# Designing a minibinder for a Sphingobacterium outer membrane protein

The target is an outer membrane protein beta-barrel domain-containing protein from Sphingobacterium, and the sequence shown may be a single domain of it. The site combines a largely hydrophobic face of its beta strands with a nearby loop and a helical stretch near the N-terminus.

Target sequence: MKYFFSALLLVFAAQLFAQQKTNQTKHLPFETIYFAGVQFNNASNLNRILKDYDSGKVPGFGWNAGAGLAYRIKQTLIGVNFSLSTSSKNDNTMNTGDFTVYVSTNAIHTGRLIFSPQLGVGTQSATFTVQKKNLNGKFEDFLTTQSNQTKLEHDAAIVDLSVTLKTSNSERTSFRPECRIGYKSSIAQNEWKVVNAAVSNVTKDRLGHFYVQLAWGIGR

Starting minibinder, 67 residues: MLEQIRRNVREARRLARKGGPKGIAAAHFILYYAAYLFAKHPQHHDDDDDEVREILREIVDVQRELA

The predicted pose of the binder on its target:
Amino acid sequence: MKYFFSALLLVFAAQLFAQQKTNQTKHLPFETIYFAGVQFNNASNLNRILKDYDSGKVPGFGWNAGAGLAYRIKQTLIGVNFSLSTSSKNDNTMNTGDFTVYVSTNAIHTGRLIFSPQLGVGTQSATFTVQKKNLNGKFEDFLTTQSNQTKLEHDAAIVDLSVTLKTSNSERTSFRPECRIGYKSSIAQNEWKVVNAAVSNVTKDRLGHFYVQLAWGIGR
Amino acid sequence: MLEQIRRNVREARRLARKGGPKGIAAAHFILYYAAYLFAKHPQHHDDDDDEVREILREIVDVQRELA
């Protein structure tokens, strides 16, 4: 996992320089968008169980990054996004990946600002790693206890609702930073499953993420 | 799962080399979906596994070709 973000960053940098050259010499009907930001996670049912067993919480704050492709038809954008996130607190971690298809419009503006609402649907996979704290202090029990980590997975169809804030002078540059604010949520309550185990009684959650991102398009 | 990811990355490379606006767009779609599949199963990805490293390198190579 750790080298995956580094490889993505190198790919994003190379894509940025190459797309600037491509767009100077030909017009493409689409643009590549990169984004990175912060998010706030909500897993209320899992957090309730974790509290009951003194096992911490799903980390509430995390980081995200991703890339997407947009195809423009007048003021309408249709596209896809791939996004990753990681959140850590008190030895608990949550990692997510999602892939969405979206529609957006640039038709709403006030003065220099363009407000682009965006609606997407897709799929998300989340992995939550929790540290067990139920050690009884005896060496024999320590040696016979299973791993102090438990991994849970949550796979769901998601909806992604956001607004992107742009400036109206973006037509003058090929690099156009934008601010994106949104919320991703599982469409239904989906089960948390223990990895590599057949365990009953794990709860269901509607996993949610409020996020704020900087986004930048390449080639328009 | 790794075989599915490899097939998708190679299809993205084929479409990228075929070219054209539709080919390049389809290559991005398939490549980003392959990256999602790669990220979806982090418990099966070991940084020391040569197969995993090769797939990541292929993803990076195709992204560079699309540049």
């Amino acid at each position: 996992m750790k080298y995956f973000f580094s490889a993505l960053l190198l790919v994003f940098a190379a894509q940025l320089f190459a797309q600037q050259k491509t767009n100077q010499t030909k017009h493409l009907p689409f643009e590549t968008i990169y984004f990175a930001g912060v998010q706030f996670n909500n897993a209320s049912n899992l957090n309730r169980i974790l509290k009951d067993y003194d096992s911490g919480k799903v980390p509430g704050f995390g980081w995200n990054a991703g890339a997407g492709l947009a195809y423009r038809i007048k003021q309408t954008l249709i596209g896809v996004n791939f996004s990753l996130s990681t959140s850590s607190k008190n030895d608990n971690t949550m990692n997510t990946g999602d892939f969405t298809v979206y529609v957006s419009t640039n038709a709403i503006h006030t003065g220099r600002l363009i407000f682009s609402p965006q609606l997407g649907v897709g799929t998300q996979s989340a992995t939550f790693t929790v540290q067990k704290k139920n050690l009884n202090g005896k060496f024999e029990d320590f040696l016979t206890t299973q791993s102090n980590q438990t991994k849970l997975e949550h796979d769901a169809a998601i909806v992604d609702l956001s607004v992107t804030l742009k400036t109206s002078n973006s037509e003058r540059t090929s690099f156009r930073p934008e601010c994106r604010i949104g919320y991703k949520s599982s469409i239904a309550q989906n089960e948390w499953k223990v990895v590599n185990a057949a365990v009953s009684n794990v709860t269901k959650d509607r996993l949610g993420h409020f996020y704020v991102q900087l986004a930048w398009g390449i080639g328009r | 799962m790794l075989e599915q990811i490899r097939r998708n990355v190679r299809e993205a490379r084929r479409l990228a080399r075929k070219g054209g606006p539709k080919g390049i767009a389809a290559a991005h779609f398939i490549l980003y979906y392959a990256a999602y599949l790669f990220a979806k199963h982090p418990q099966h990805h070991d940084d020391d596994d040569d197969e995993v490293r090769e797939i990541l390198r292929e993803i990076v190579d195709v992204q560079r070709e699309l540049a």

All structures and binding effects here are computed rather than measured, so however plausible, they remain predictions. Mutations are always in the binder. Each design is built on and compared with the current lead, the best design so far.

## Design 1: Gln63His

What is the likely effect of Gln63His, in helix 3?

Result: Likely no real change in binding. Gln63 hydrogen-bonds to target Gln15 and Tyr34. In a shifted pose, histidine keeps the Tyr34 bond and trades the other for packing against target Ala14, plausibly an even exchange. The starting design remains the current lead.

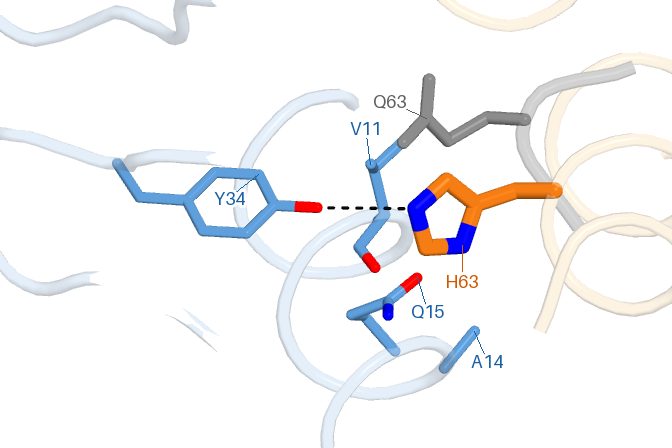
Gln63His, with the old side chain gray, the new one orange, and target residues including Ala14, Gln15 and Tyr34 blue. Each close-up shows one of several predicted models, with close polar atoms joined by dashes; the text goes by what most predictions agree on, which may be fewer bonds.

## Design 2: Phe29Ile, His44Arg, Val60Ile

Should we expect Phe29Ile and His44Arg in helix 2, with Val60Ile in helix 3, to boost binding?

Result: Yes, a large boost is predicted. The binder shifts, and Ile29 rests on target Leu69 and Val80, where phenylalanine met Val80 and Phe99. Val60 only grazed target Val11, whereas Ile60 sits against Leu10. Binder Gln63 also gains target Ala14, while position 44 has no stable contact before or after.

Branched aliphatic side chains may fit these greasy surfaces better, but no mutation can be credited alone. All three carry forward in the new lead.

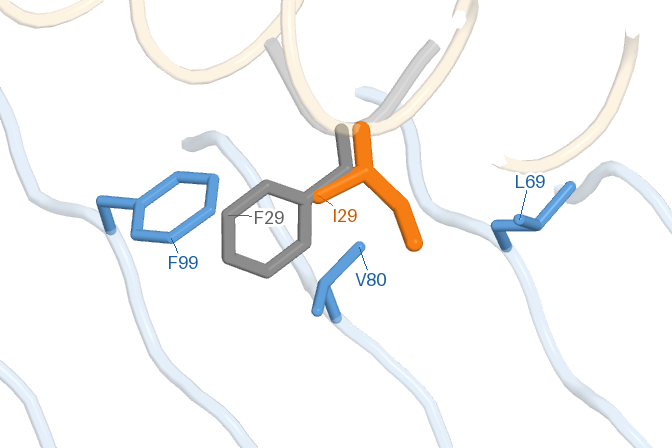
Phe29Ile beside target Leu69, Val80 and Phe99.

## Design 3: Tyr33His, Gln63Tyr

If Tyr33His in helix 2 and Gln63Tyr are the only differences from the current lead, does binding stay the same?

Result: No, it is predicted to fall sharply. In the lead, Tyr33 lies against target Phe99, and Gln63 touches target Ala14 and hydrogen-bonds to Tyr34. The variant has no reliable pose, so reduced packing at 33 and crowding at 63 are only guesses.

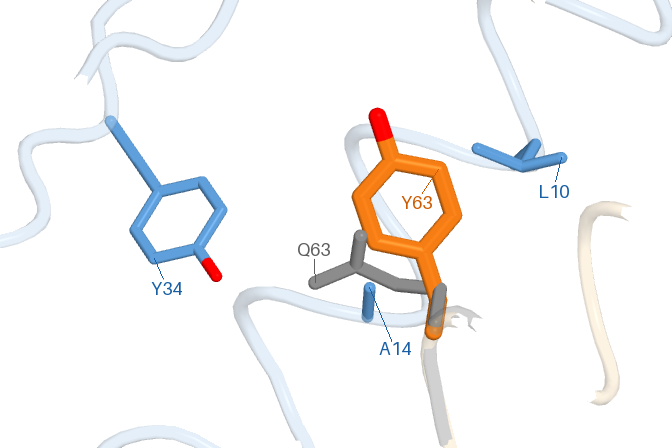
Gln63Tyr, overlaid on the lead's pose, near target Leu10, Ala14 and Tyr34.

## Design 4: Ile29Phe, Ala35Val

Should a design with Ile29Phe and Ala35Val, both in helix 2, bind worse than the current lead?

Result: Yes, far worse by prediction. The lead's Ile29 contacts target Leu69 and Val80, and its Ala35 contacts target Phe82. The variant cannot be placed with confidence. Since the starting design accommodates Phe29, suspicion falls on valine, which is bulkier than alanine and less suited to helices, but it is not tested alone.

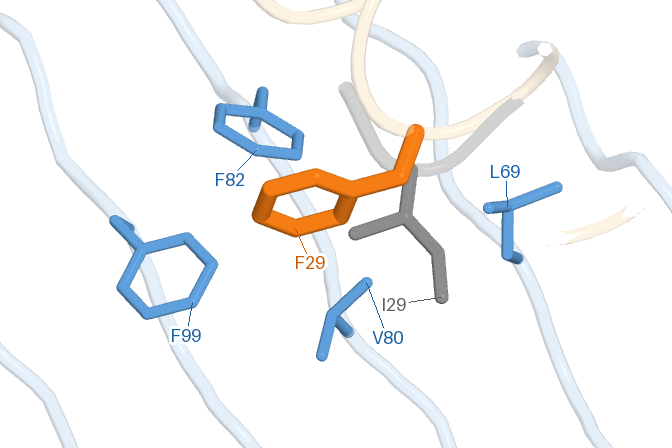
Ile29Phe among target Leu69, Val80, Phe82 and Phe99.

## Design 5: Tyr36His

What is Tyr36His, in helix 2, likely to do?

Result: Likely a large loss in binding. Tyr36 spreads across target Phe82, Gly97, Asp98, Phe99 and Thr123, hydrogen-bonding to the last. Histidine loses Gly97 and Thr123, bond included. Its shorter side chain apparently cannot span the strands as tyrosine's ring and hydroxyl do.

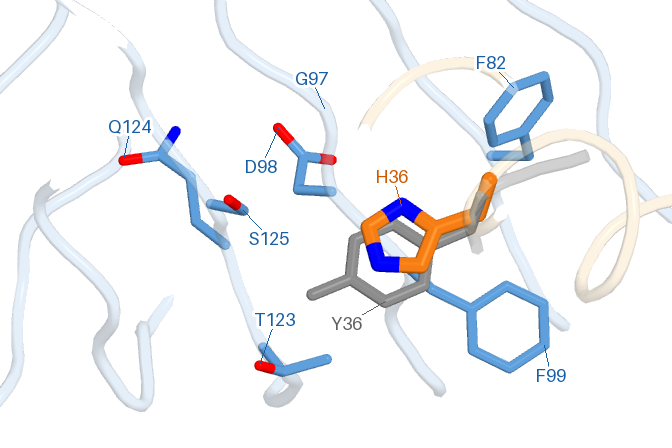
Tyr36His with target Phe82, Gly97, Asp98, Phe99 and Thr123.

## Design 6: His41Val, Gln43Tyr, Leu66Trp

Can we expect a boost from His41Val and Gln43Tyr in helix 2, plus Leu66Trp in helix 3?

Result: No, expect a steep decline. Gln43 touches target Met1 and hydrogen-bonds to Lys151, while tyrosine instead leans on target Lys2. Positions 41 and 66, previously without steady partners, reach target Tyr3 and Phe17 respectively. The lost bond and an accompanying shift in pose may outweigh this added packing.

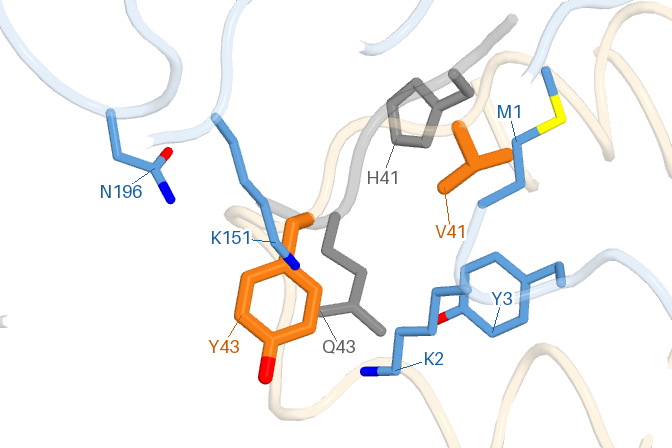
Gln43Tyr and His41Val near target Met1, Lys2, Tyr3 and Lys151.

## Design 7: Ala39Gly, Ala67Asp

With Ala39Gly in helix 2 and Ala67Asp at the C-terminus, does binding remain the same?

Result: No, a large decrease is predicted. Ala39 rests on target Phe4, but glycine only brushes Phe5. Asp67 exchanges packing against target Ala18 for hydrogen bonds to Gln19 and Tyr34 and a backbone bond with Lys26. Binder Gln63 loses target Ala14. Glycine may loosen the helix, and the new bonds may not repay the cost of stripping water from aspartate.

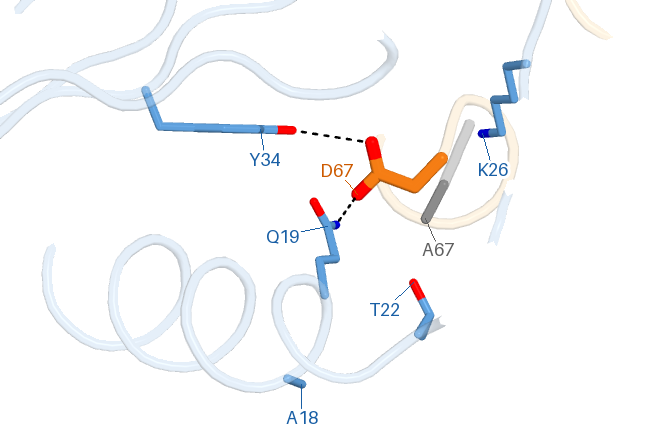
Ala67Asp with target Ala18, Gln19, Lys26 and Tyr34.

## Design 8: Tyr32Phe, Ala39Arg, Leu56Trp

Should Tyr32Phe and Ala39Arg in helix 2, with Leu56Trp in helix 3, weaken binding?

Result: Yes, predicted binding is much weaker. In the lead, Tyr32 covers target Ala67, Gly68, Phe82 and Phe99, while binder Ala39 and Leu56 meet target Phe4 and Ser6 respectively. No dependable pose emerges for the variant, so added bulk, added charge and the missing hydroxyl all remain possible causes.

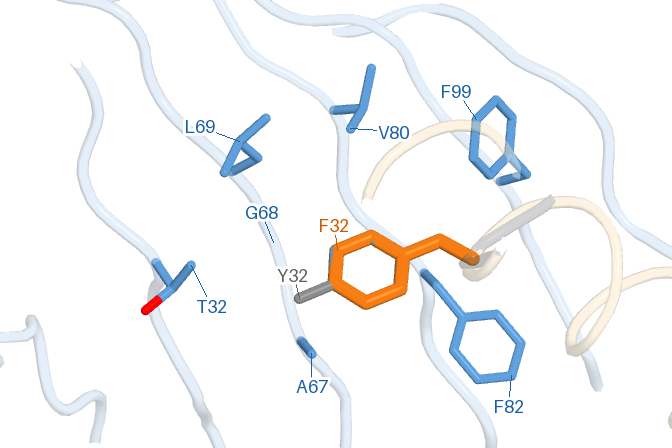
Tyr32Phe, overlaid on the lead's pose, with target Ala67, Gly68, Phe82 and Phe99.

## Design 9: Val52Ala

What is the likely effect of Val52Ala, in helix 3?

Result: Likely a gain in binding. Position 52 moves from target Tyr3 to Phe4 as the pose shifts. Binder Tyr32, Phe38 and Ala39 gain target Phe12, Phe4 and Phe5 respectively, although binder Ile60 and Gln63 lose target Leu10 and Ala14.

Small, helix-friendly alanine may let the target's phenylalanine-rich helix settle more snugly against the binder. This design becomes the current lead.

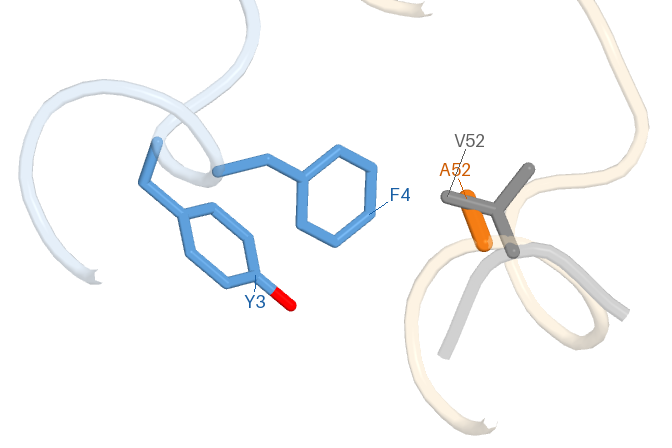
Val52Ala beside target Tyr3 and Phe4.

## Design 10: Ala35Trp, Asp49Glu

Should we expect Ala35Trp and the loop mutation Asp49Glu to strengthen binding?

Result: No, expect a large decline. Tryptophan keeps alanine's contacts with target Leu8 and Phe82 and adds Phe12. However, binder Tyr32 loses target Phe12 and Phe99, and binder His28 loses target Thr32. Position 49 hardly meets the target in either form, so the large ring may be displacing useful neighbors.

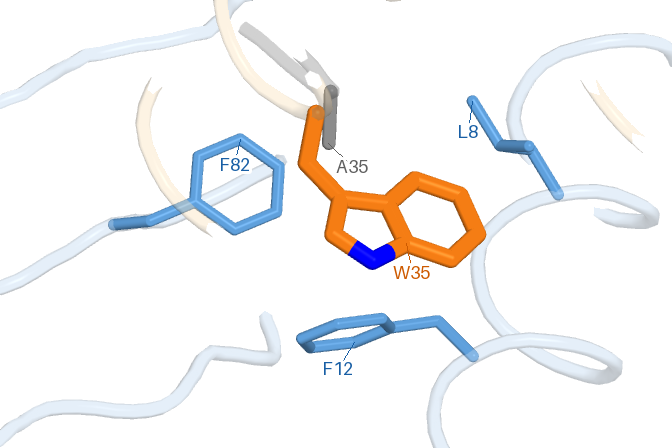
Ala35Trp among target Leu8, Phe12 and Phe82.

## Design 11: Lys40Arg, Pro42Val

If Lys40Arg and Pro42Val in helix 2 are the only differences, does binding stay level?

Result: No, it is predicted to increase. Arginine lies against target Ser125, just as lysine does. Proline only skims target Phe4, whereas valine nestles against Phe4 and Phe5. Better hydrophobic packing and a restored backbone NH could explain the gain, though the mutations are not separated. Both join the current lead.

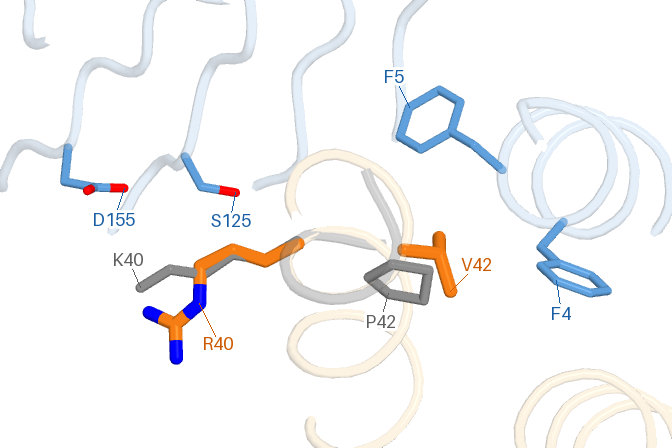
Lys40Arg and Pro42Val with target Phe4, Phe5, Ser125 and Asp155.

## Design 12: Ala35Arg, Asp49His

Should the design with Ala35Arg and Asp49His bind worse than the current lead?

Result: Yes, it is expected to bind worse. Arg35 retains target Phe82, while position 49 loses its faint touch on target Phe4. The pose shifts, bringing binder Ile29 and Arg44 onto target Val80 and Thr127, but parting binder Tyr32, Phe38 and Ala39 from target Phe12, Phe4 and Phe5. A long, charged side chain may disturb this hydrophobic junction.

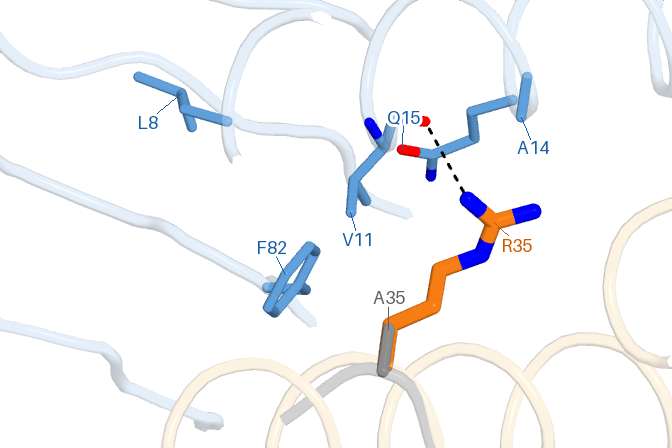
Ala35Arg near target Leu8, Val11, Gln15 and Phe82.

## Design 13: Arg40Asn

What effect is Arg40Asn likely to have?

Result: Likely no real change. Asparagine keeps the contact with target Ser125 and adds a hydrogen bond to it. Binder Tyr36 swaps packing for a hydrogen bond to that serine, and binder Ala39 gains target Leu84. These additions bring no clear predicted benefit, suggesting that position 40 accepts different polar residues. The lead keeps Arg40.

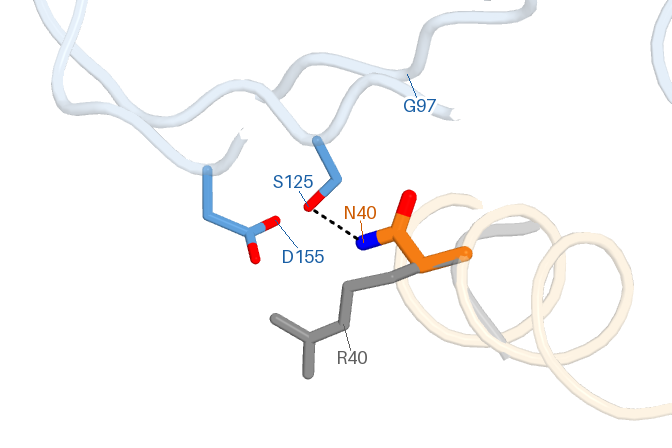
Arg40Asn beside target Gly97, Ser125 and Asp155.

## Design 14: Ala35Lys, Gln63Met

Are Ala35Lys and Gln63Met likely to boost binding?

Result: No, expect a decline. Lys35 leaves target Phe82 to hydrogen-bond with Gln15. Methionine contacts target Ala14, Gln15 and Ala18, giving up glutamine's Phe12 contact and Tyr34 bond. In the shifted pose, binder Tyr32 and Tyr36 gain strand contacts, but binder Pro21, Ile24 and His28 lose target Pro29, Phe30 and Leu69. Loosening that end of helix 2 may contribute.

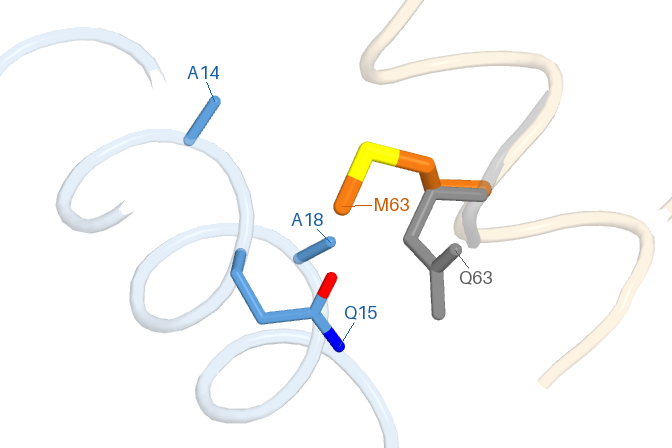
Gln63Met, with the old binder overlaid on the new pose, near target Ala14, Gln15 and Ala18.

## Design 15: Tyr36Glu, Ala39Lys, Arg40Leu

Does binding remain the same with Tyr36Glu, Ala39Lys and Arg40Leu?

Result: No, it is predicted to drop greatly. The mutations replace Tyr36, with its broad strand contacts, Ala39 against target Phe5, and Arg40 against target Ser125. Trading a ring and a methyl group for charges probably suits this surface poorly, but the pose is too uncertain to confirm that.

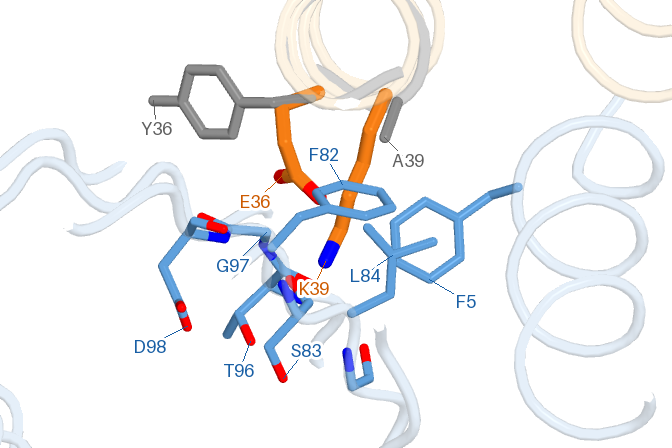
Tyr36Glu and Ala39Lys, overlaid on the lead's pose, near target Phe5, Phe82, Leu84 and Gly97.

## Design 16: Ala39Leu

Should the Ala39Leu design bind worse than the current lead?

Result: Yes, weaker binding is predicted. Leucine keeps target Phe5 and adds Leu8 and Leu84, but binder Val42 loses its hold on that phenylalanine. Even hydrophobic bulk seems to cost a neighbor its fit here.

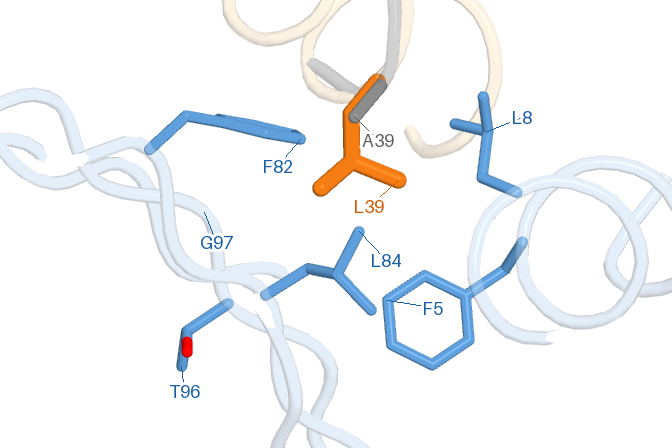
Ala39Leu among target Phe5, Leu8, Phe82 and Leu84.

## Design 17: Ile24Leu, Val42Phe, Ala67Asp

What is the likely effect of Ile24Leu and Val42Phe, toward opposite ends of helix 2, with Ala67Asp?

Result: Likely a large loss in binding. Leu24 gives up target Phe30 and merely grazes Leu28, while Phe42 loses target Phe4 and Phe5. Asp67 turns a marginal contact into a hydrogen bond with target Gln19. Binder Gln43, Leu56 and Gln63 lose, respectively, a bond to target Asn95 and packing against Phe4 and Phe12. These losses plausibly outweigh the new bond.

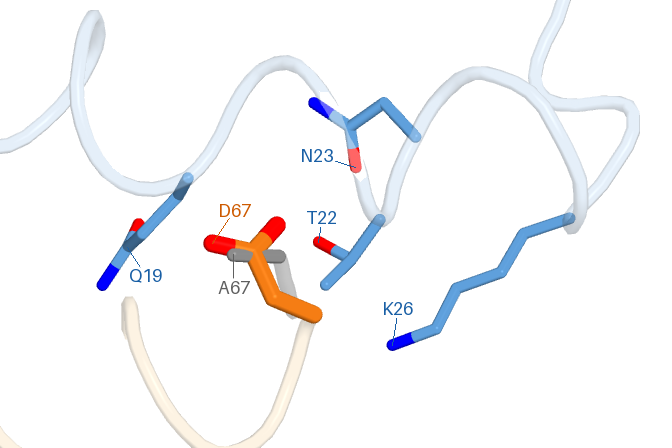
Ala67Asp, with the old binder overlaid on the new pose, near target Gln19, Thr22, Asn23 and Lys26.

## The best design

Design 11 is the overall best, with far better predicted binding than the start and a confidently modelled interface. It carries Phe29Ile, Lys40Arg, Pro42Val, His44Arg, Val52Ala and Val60Ile.

Final sequence: MLEQIRRNVREARRLARKGGPKGIAAAHIILYYAAYLFARHVQRHDDDDDEAREILREIIDVQRELA

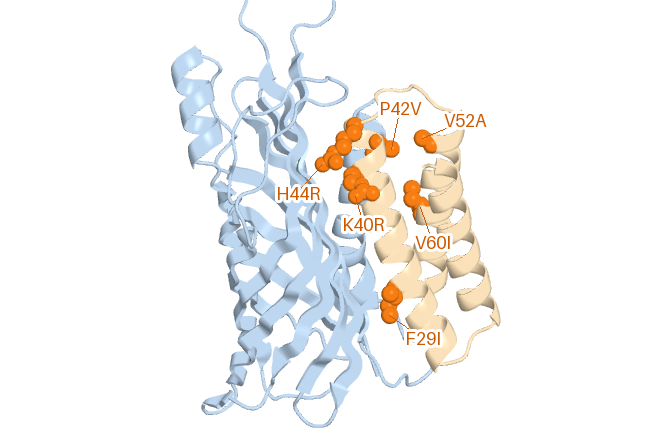
The final complex, with the target pale blue, the binder pale orange, and side chains that differ from the start as orange spheres.

## What this target wants from a binder

On the strands, the predictions favor tyrosines at binder positions 32, 33 and 36, around target Phe82 and Phe99. The evidence is clearest for Tyr36, which also hydrogen-bonds to target Thr123. Binder Ile24 and Ile29 extend the hydrophobic surface to target Phe30 and Leu69.

Toward the target's helix, they favor alanine at binder positions 39 and 52, and probably 35, with aliphatic Val42, Leu56 and Ile60 around them.

Polar residues complete the modelled interface. Binder Gln43 and Gln63 hydrogen-bond to target Asn95 and Tyr34, and position 40 accepts arginine or asparagine. Binder Arg44, unengaged when introduced, ends up forming salt bridges with target Glu153 and Asp155.

The predictions argue against shortening Tyr36 or enlarging Ala39 and, from combined mutations only, against bulk or charge at 35. Above all, they disfavor new contacts that come at the expense of a neighbor's packing.